Our target was 7,8-dihydroneopterin aldolase from Deinococci, an enzyme of folate biosynthesis. The site lay mainly on a proline-rich loop and a neighbouring helix bearing acidic and aromatic side chains.

The target's sequence was: MASAGTGRVVLSGLAFHGRHGVYQEESVFGARFVVDAELYYEFADIADELPQAVNYAAVYDLISGIVTGERWQLLEALAGRLARAVLAEQPRLSAVTVRVHKPHAPLPGVFEDVFAELHLTRR

We began with this helical minibinder of 91 residues: NIKEKNKKKAEKLMRLLKKIKKLLDEGEYKKVRNNLFANIAFMLFLFRQQGKKDLFDETEKIFYLLESDDDAQEEVIERLFKVVRAFYAMQ

Co-folded model of the target and the binder:
Amino acid sequence: MASAGTGRVVLSGLAFHGRHGVYQEESVFGARFVVDAELYYEFADIADELPQAVNYAAVYDLISGIVTGERWQLLEALAGRLARAVLAEQPRLSAVTVRVHKPHAPLPGVFEDVFAELHLTRR
Amino acid sequence: NIKEKNKKKAEKLMRLLKKIKKLLDEGEYKKVRNNLFANIAFMLFLFRQQGKKDLFDETEKIFYLLESDDDAQEEVIERLFKVVRAFYAMQ
């Protein structure tokens, strides 16, 4: 069943150096974090004018500032922080999905990825 | 028993380094880089927690080698094997 005109713009694979985690070594050495952000809003009938769109450049700057400038112990908390900030900054959004990837998570193993994902709706 | 737990950790790390070496031989350079950083991060935590200053210092040097030289993965793996063997021998 088709949604009533809801679309998304995705910022995919945003790579940053961050210092999140519970271990002291993580705050000292930092690690690679990758963020995906799916920005949901209605644009099926959008006029081709810049002010009509969600400003994804501003969203990128917001995400960058939080990931590189703040420290959070839990991936879940960082994902929540990012999702809330994006919704607050971009009132046109009906929802956001944020994925925070920590491929260098300090786990003794061989794995592809570790990430937290949060879908947050405006209510 | 802390000594037995540490021996098991060292054995696991040796097996993981062998798996990572196999990935390197298969040309999986991005996966190797990510898993080397993840295991180095764990080892730094482990060695600080257990007061293994010399092993911590060597692991830190290995971290910066990996960070600064994209072609150093084989050397990093070899040096990590040496560190893990030393850790095992201390138990």

All the structures and outcomes here were computed, and none was measured.

The binder's second helix ran across the site, touching the target's loop between H104 and E112 as well as Y23, E25 and F29. Its first helix reached the loop at P108 and G109, and its third gathered around F29. Each step was made on the running best and compared with it, beginning with the starting design.

The first step was F37L, in the binder's second helix, and it ranked far lower. The phenylalanine had rested against the target's H104, and with leucine the binder could no longer be placed reliably. Leucine is also hydrophobic, so what went missing was probably the reach and flat face of an aromatic ring beside the histidine.

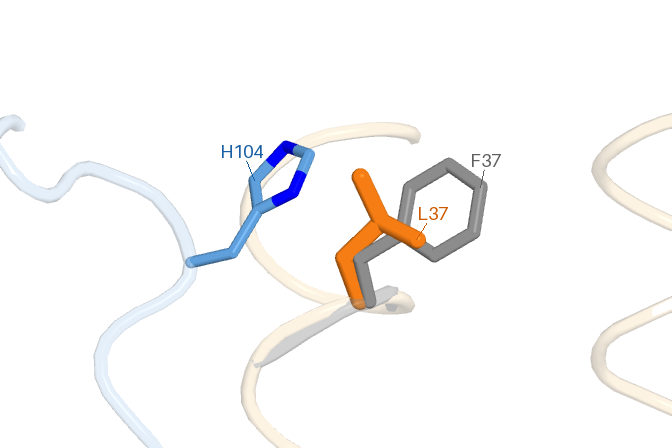
F37L is overlaid on the earlier pose, with the old side chain in gray, the new one in orange and the target's H104 in blue. The close-ups each come from a single predicted structure, whose polar contacts are dashed; a bond that most other predictions lack is treated as absent in the text.

Next door, A38F was predicted to impair binding severely. The alanine's methyl group had been tucked against the target's H104 and F111, and the variant had no dependable pose. A likely reading is that the helix came too close to the loop here to admit a ring.

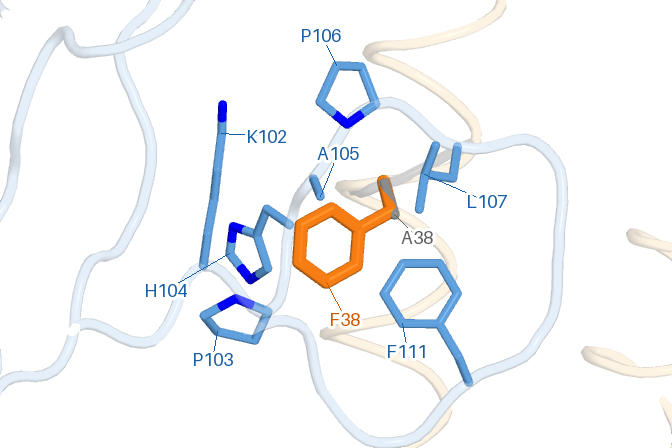
A38F is laid onto the earlier pose among target residues including H104, P106 and F111.

In the binder's third helix, F63Y also ranked far below the running best. F63 had leaned on the target's F29, ring against ring. Tyrosine adds only a hydroxyl, yet the binder's position became uncertain, perhaps because that polar group would have been buried without a partner.

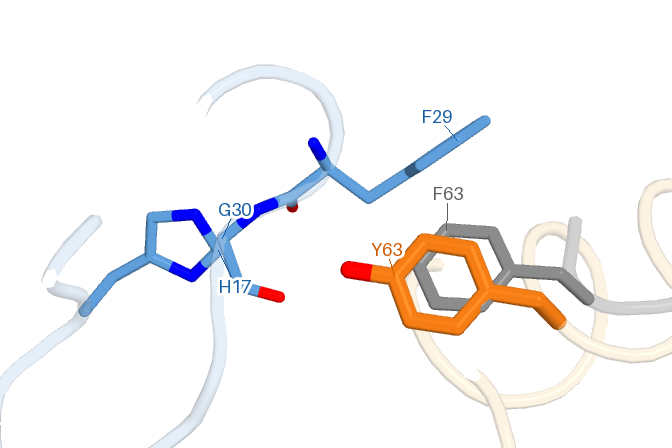
F63Y is superimposed on the earlier pose beside the target's H17, F29 and G30.

Then came F45H, toward the far end of the second helix, and predicted binding fell sharply. The phenylalanine had touched the target's Y23, whereas no trustworthy contacts could be assigned to histidine. A smaller, more polar ring may have been a poor companion for the tyrosine.

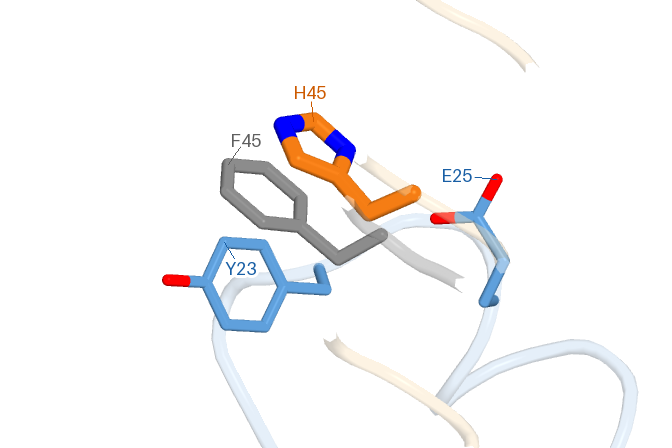
F45H appears with the target's Y23 and E25.

The fifth step combined K31E, F45W and F63D, and it ranked much lower. The binder's K31 had formed a salt bridge with the target's E112, while F45 and F63 had met the target's Y23 and F29. No convincing complex emerged. Charge repulsion, an oversized ring and an acid on a hydrophobic patch were all plausible causes, and this step could not separate them.

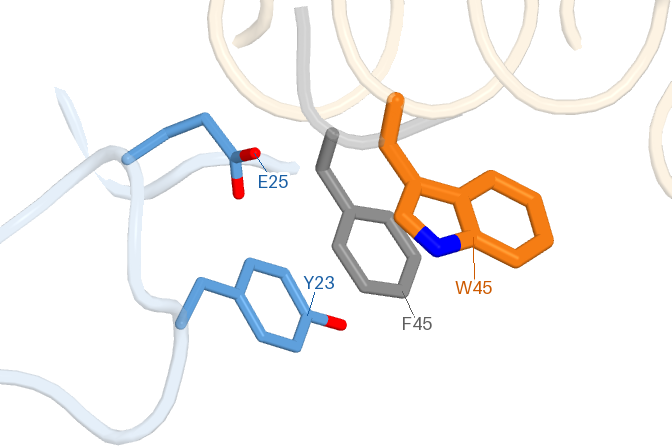
F45W is shown on the earlier pose, next to the target's Y23 and E25.

With E60G, in the third helix, the prediction was a large loss of binding. Despite its charge, the glutamate had packed against the target's F29, and without it the binder had no settled placement. Glycine removes the side chain and also tends to loosen a helix, so either effect could have contributed.

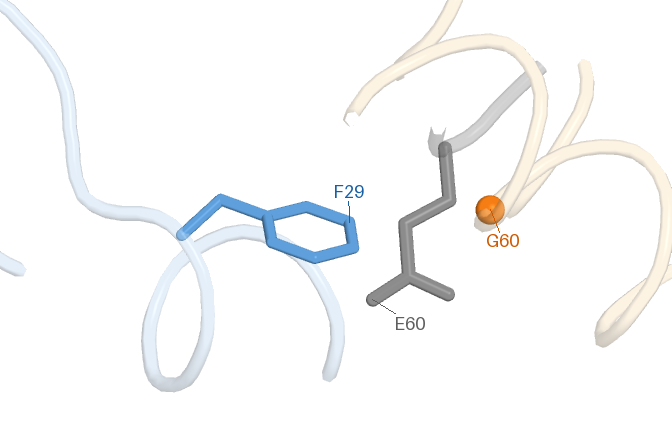
E60G is drawn with the target's F29.

Back in the second helix, F42M dropped far down the ranking. F42 had lain against the target's P106 and P108, and the methionine variant's pose was in doubt. Aromatic rings stack well on prolines, and a flexible chain presumably could not supply the same surface.

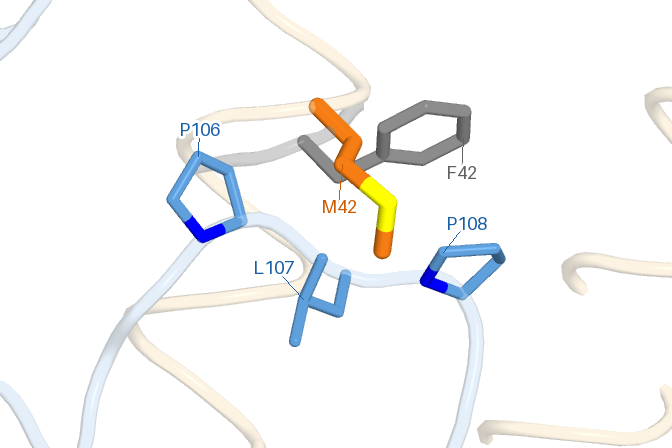
F42M is seen alongside the target's P106, L107 and P108.

I20F, in the first helix, left the ranking essentially unchanged. The isoleucine had only grazed the target's V110. Phenylalanine made fuller contact, and the binder's K12 gained a hydrogen bond to the backbone of the target's P108. Those additions brought no clear predicted benefit, and the mutation was not kept.

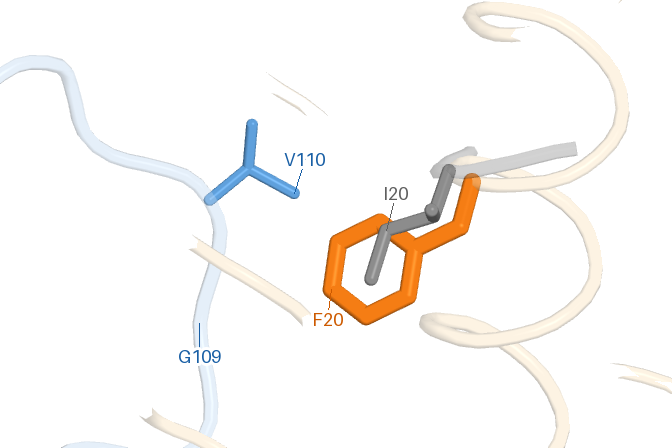
I20F is pictured near the target's G109 and V110.

The next mutation, A41T in the second helix, was predicted to impair binding greatly. Alanine had sat against the target's P106, and threonine left the binding geometry unresolved. Threonine branches right beside the backbone and carries a hydroxyl, either of which might have been awkward in a helix at this spot.

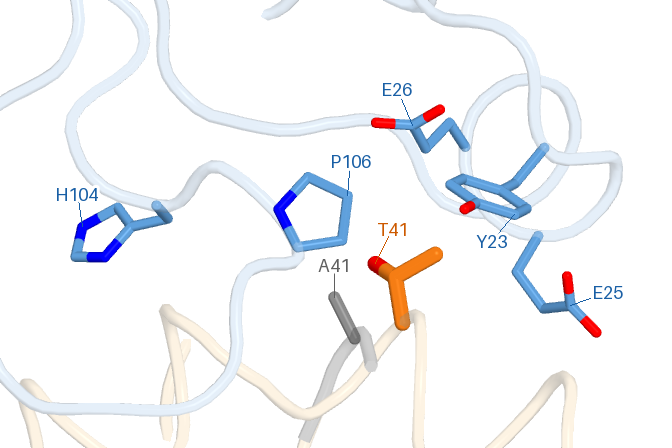
A41T is shown amid the target's Y23, E25, E26, H104 and P106.

A38S ranked far beneath the running best as well. Where the binder's alanine had nestled against the target's H104 and F111, serine gave no reliable arrangement. Since both a large ring and a small polar group had fared badly, the position seemed to need something both small and nonpolar.

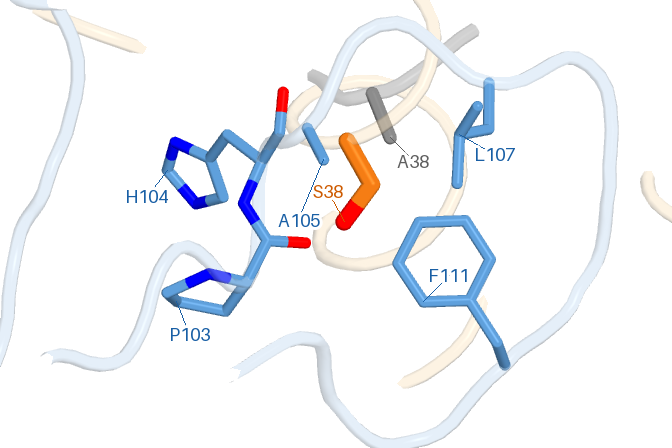
A38S is overlaid on the earlier pose with the target's P103, H104, A105, L107 and F111.

One turn earlier in that helix, N35Y brought a steep fall in predicted binding. The asparagine had touched the target's V110 and hydrogen-bonded to the backbone of F111. The variant could not be positioned with confidence. Tyrosine was probably too long to offer a polar group at the same distance from that backbone.

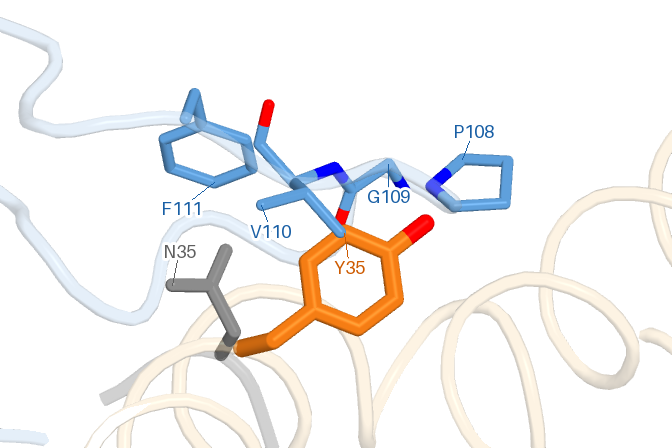
N35Y is placed on the earlier pose beside the target's P108 through F111.

Together, N35L, N39L and R48Y, all in the second helix, ranked far lower. The asparagines had hydrogen-bonded to the target's backbone at F111 and G109, and the arginine had paired with the target's E25. The new pose was too uncertain to read. Leucine side chains cannot form hydrogen bonds and tyrosine lacks the positive charge, so lost polar pairing was a reasonable explanation, though no single mutation could be blamed. The starting design remained the running best.

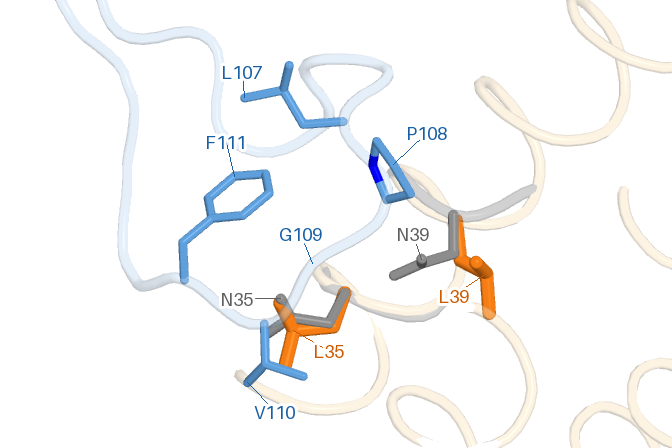
N35L and N39L are superimposed on the earlier pose along the target's L107 through F111.

L16I, in the first helix, was predicted to improve binding greatly, and it became the running best. Leucine had contacted the target's P108 and G109, and isoleucine contacted the same residues, so the contacts did not explain the gain. Moving the side chain's branch may have refined its fit against the loop or within the binder.

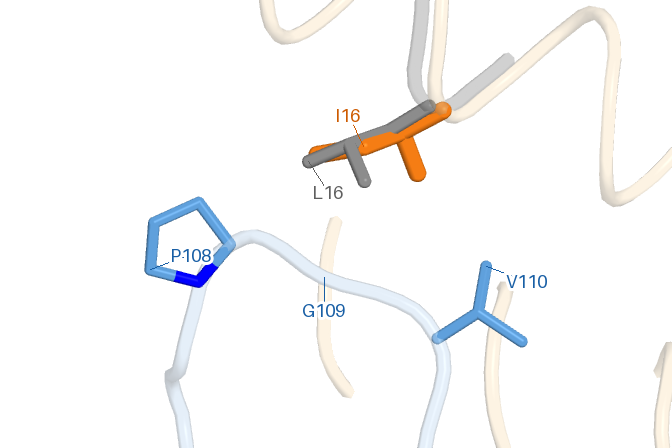
L16I appears beside the target's P108, G109 and V110.

On that background, F45I ranked far higher and was carried forward. Phenylalanine had touched the target's Y23, and isoleucine kept that contact while adding E25 and P106. The binder's K12 also came to rest on the target's P108. Considering the earlier histidine, this suggested that position 45 suited a compact hydrophobic side chain and had no need of a ring.

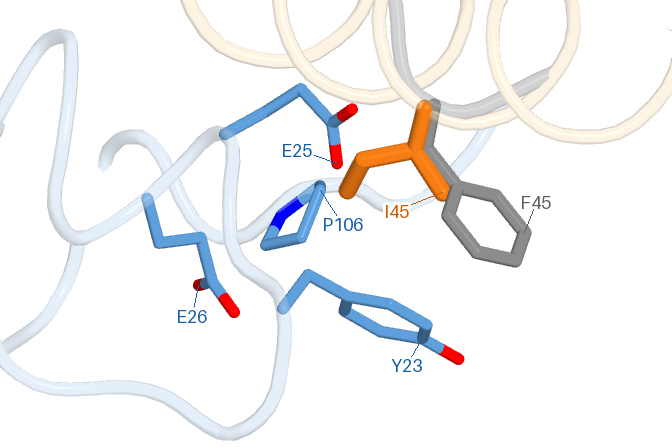
F45I is drawn among the target's Y23, E25, E26 and P106.

The following step made K9M, A41M and F56Y, in the first, second and third helices respectively, and the set was predicted to improve binding. K9 had lacked a steady partner, whereas M9 reached the target's P108. M41 kept alanine's contact with the target's P106 and extended to E25 and E26. The ring at position 56 moved from the target's F29 to E25, and the binder's F42 picked up the target's L107.

Methionine is unbranched and flexible, which might explain why it was accommodated where threonine had not been. Still, the credit belonged to the three mutations as a group, and all joined the running best.

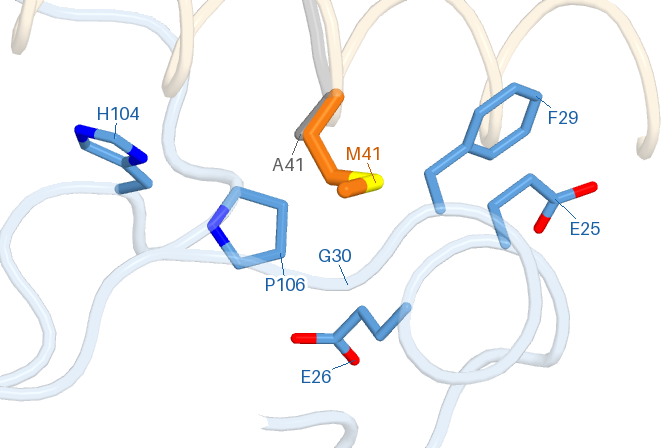
A41M is shown with target residues including E25, E26, F29 and P106.

L44N, in the second helix, ranked lower and was set aside. Both leucine and asparagine touched the target's F29. The binder's M41 now touched it too, while the binder's K31 lost its packing against the target's E112. The contact at position 44 survived, but a polar amide was probably a poorer cover for an aromatic ring.

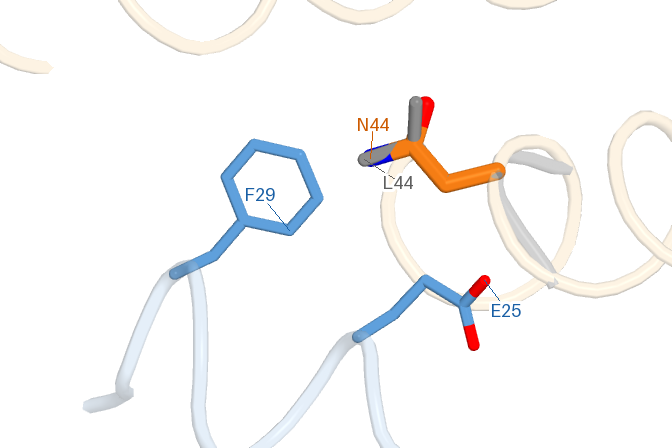
L44N is seen with the target's E25 and F29.

K52L, in the loop between the binder's second and third helices, made no appreciable difference to predicted binding. Neither lysine nor leucine kept up a contact with the target, which fitted the flat outcome. The running best retained its lysine.

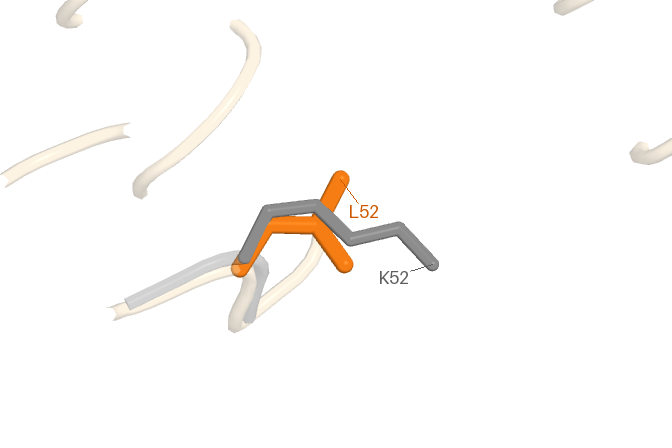
K52L is shown with no target residue near enough to draw.

Combining F37Y, A38S and M41A in the second helix was predicted to impair binding heavily. The binder shifted on the target. Its residue 37 left the target's H104 for H17, residue 38 kept H104 but lost F111, and residue 41 kept E25 and E26 but lost P106. In the first helix, I16 came away from the target's P108 and G109, K8 met P108, and K12 traded its packing there for hydrogen bonds to the target's backbone at A105 and L107. These new contacts apparently could not make up for the disturbed centre. A38S had ranked poorly alone, but its share here was unknown, and none of the three was kept.

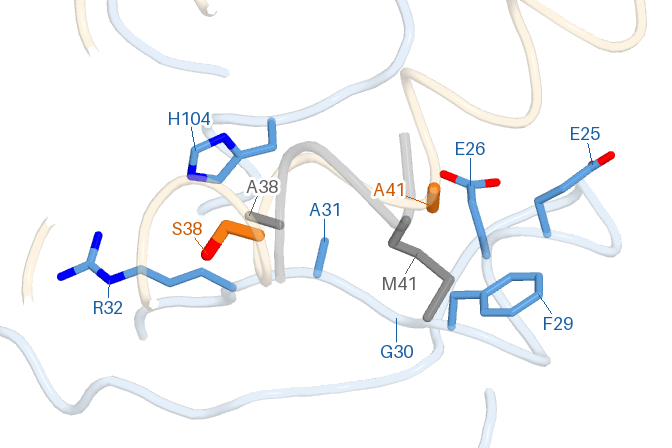
M41A and A38S are shown with the old binder laid onto the new pose, near target residues including E25, E26, F29 and H104.

The best design overall therefore carried K9M, L16I, A41M, F45I and F56Y. It ranked far above the start, and its interface was predicted with confidence.

Its sequence was: NIKEKNKKMAEKLMRILKKIKKLLDEGEYKKVRNNLFANIMFMLILFRQQGKKDLYDETEKIFYLLESDDDAQEEVIERLFKVVRAFYAMQ

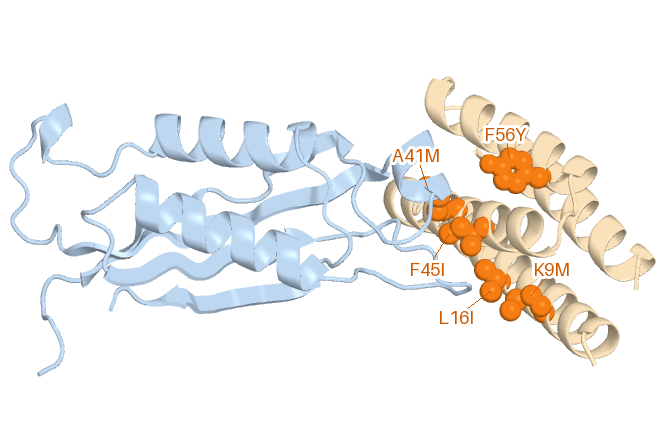
The whole final complex is shown with the target in pale blue, the binder in pale orange and the side chains that differ from the start as orange spheres.

So what did this target want from a binder? The predictions favored a second helix fitted closely to the target's loop, with phenylalanine at 37 against H104, alanine at 38 against H104 and F111, and phenylalanine at 42 across P106 to P108. They also favored asparagine at 35, bonded to the loop's backbone. The binder's N39 and the salt bridges from K31 and R48 to the target's E112 and E25 persisted too, although they were tested only in combinations.

Around that centre, the predictions preferred isoleucine at binder positions 16 and 45, and, as a set, methionines at 9 and 41 with tyrosine at 56. The target's F29 was best served by keeping the binder's L44, E60 and F63 around it. The choices to avoid, by these predictions, were bulk at 38, threonine at 41, tyrosine at 35, glycine at 60, loss of the rings at 37 and 42, and added polarity at 38, 44, 45 or 63.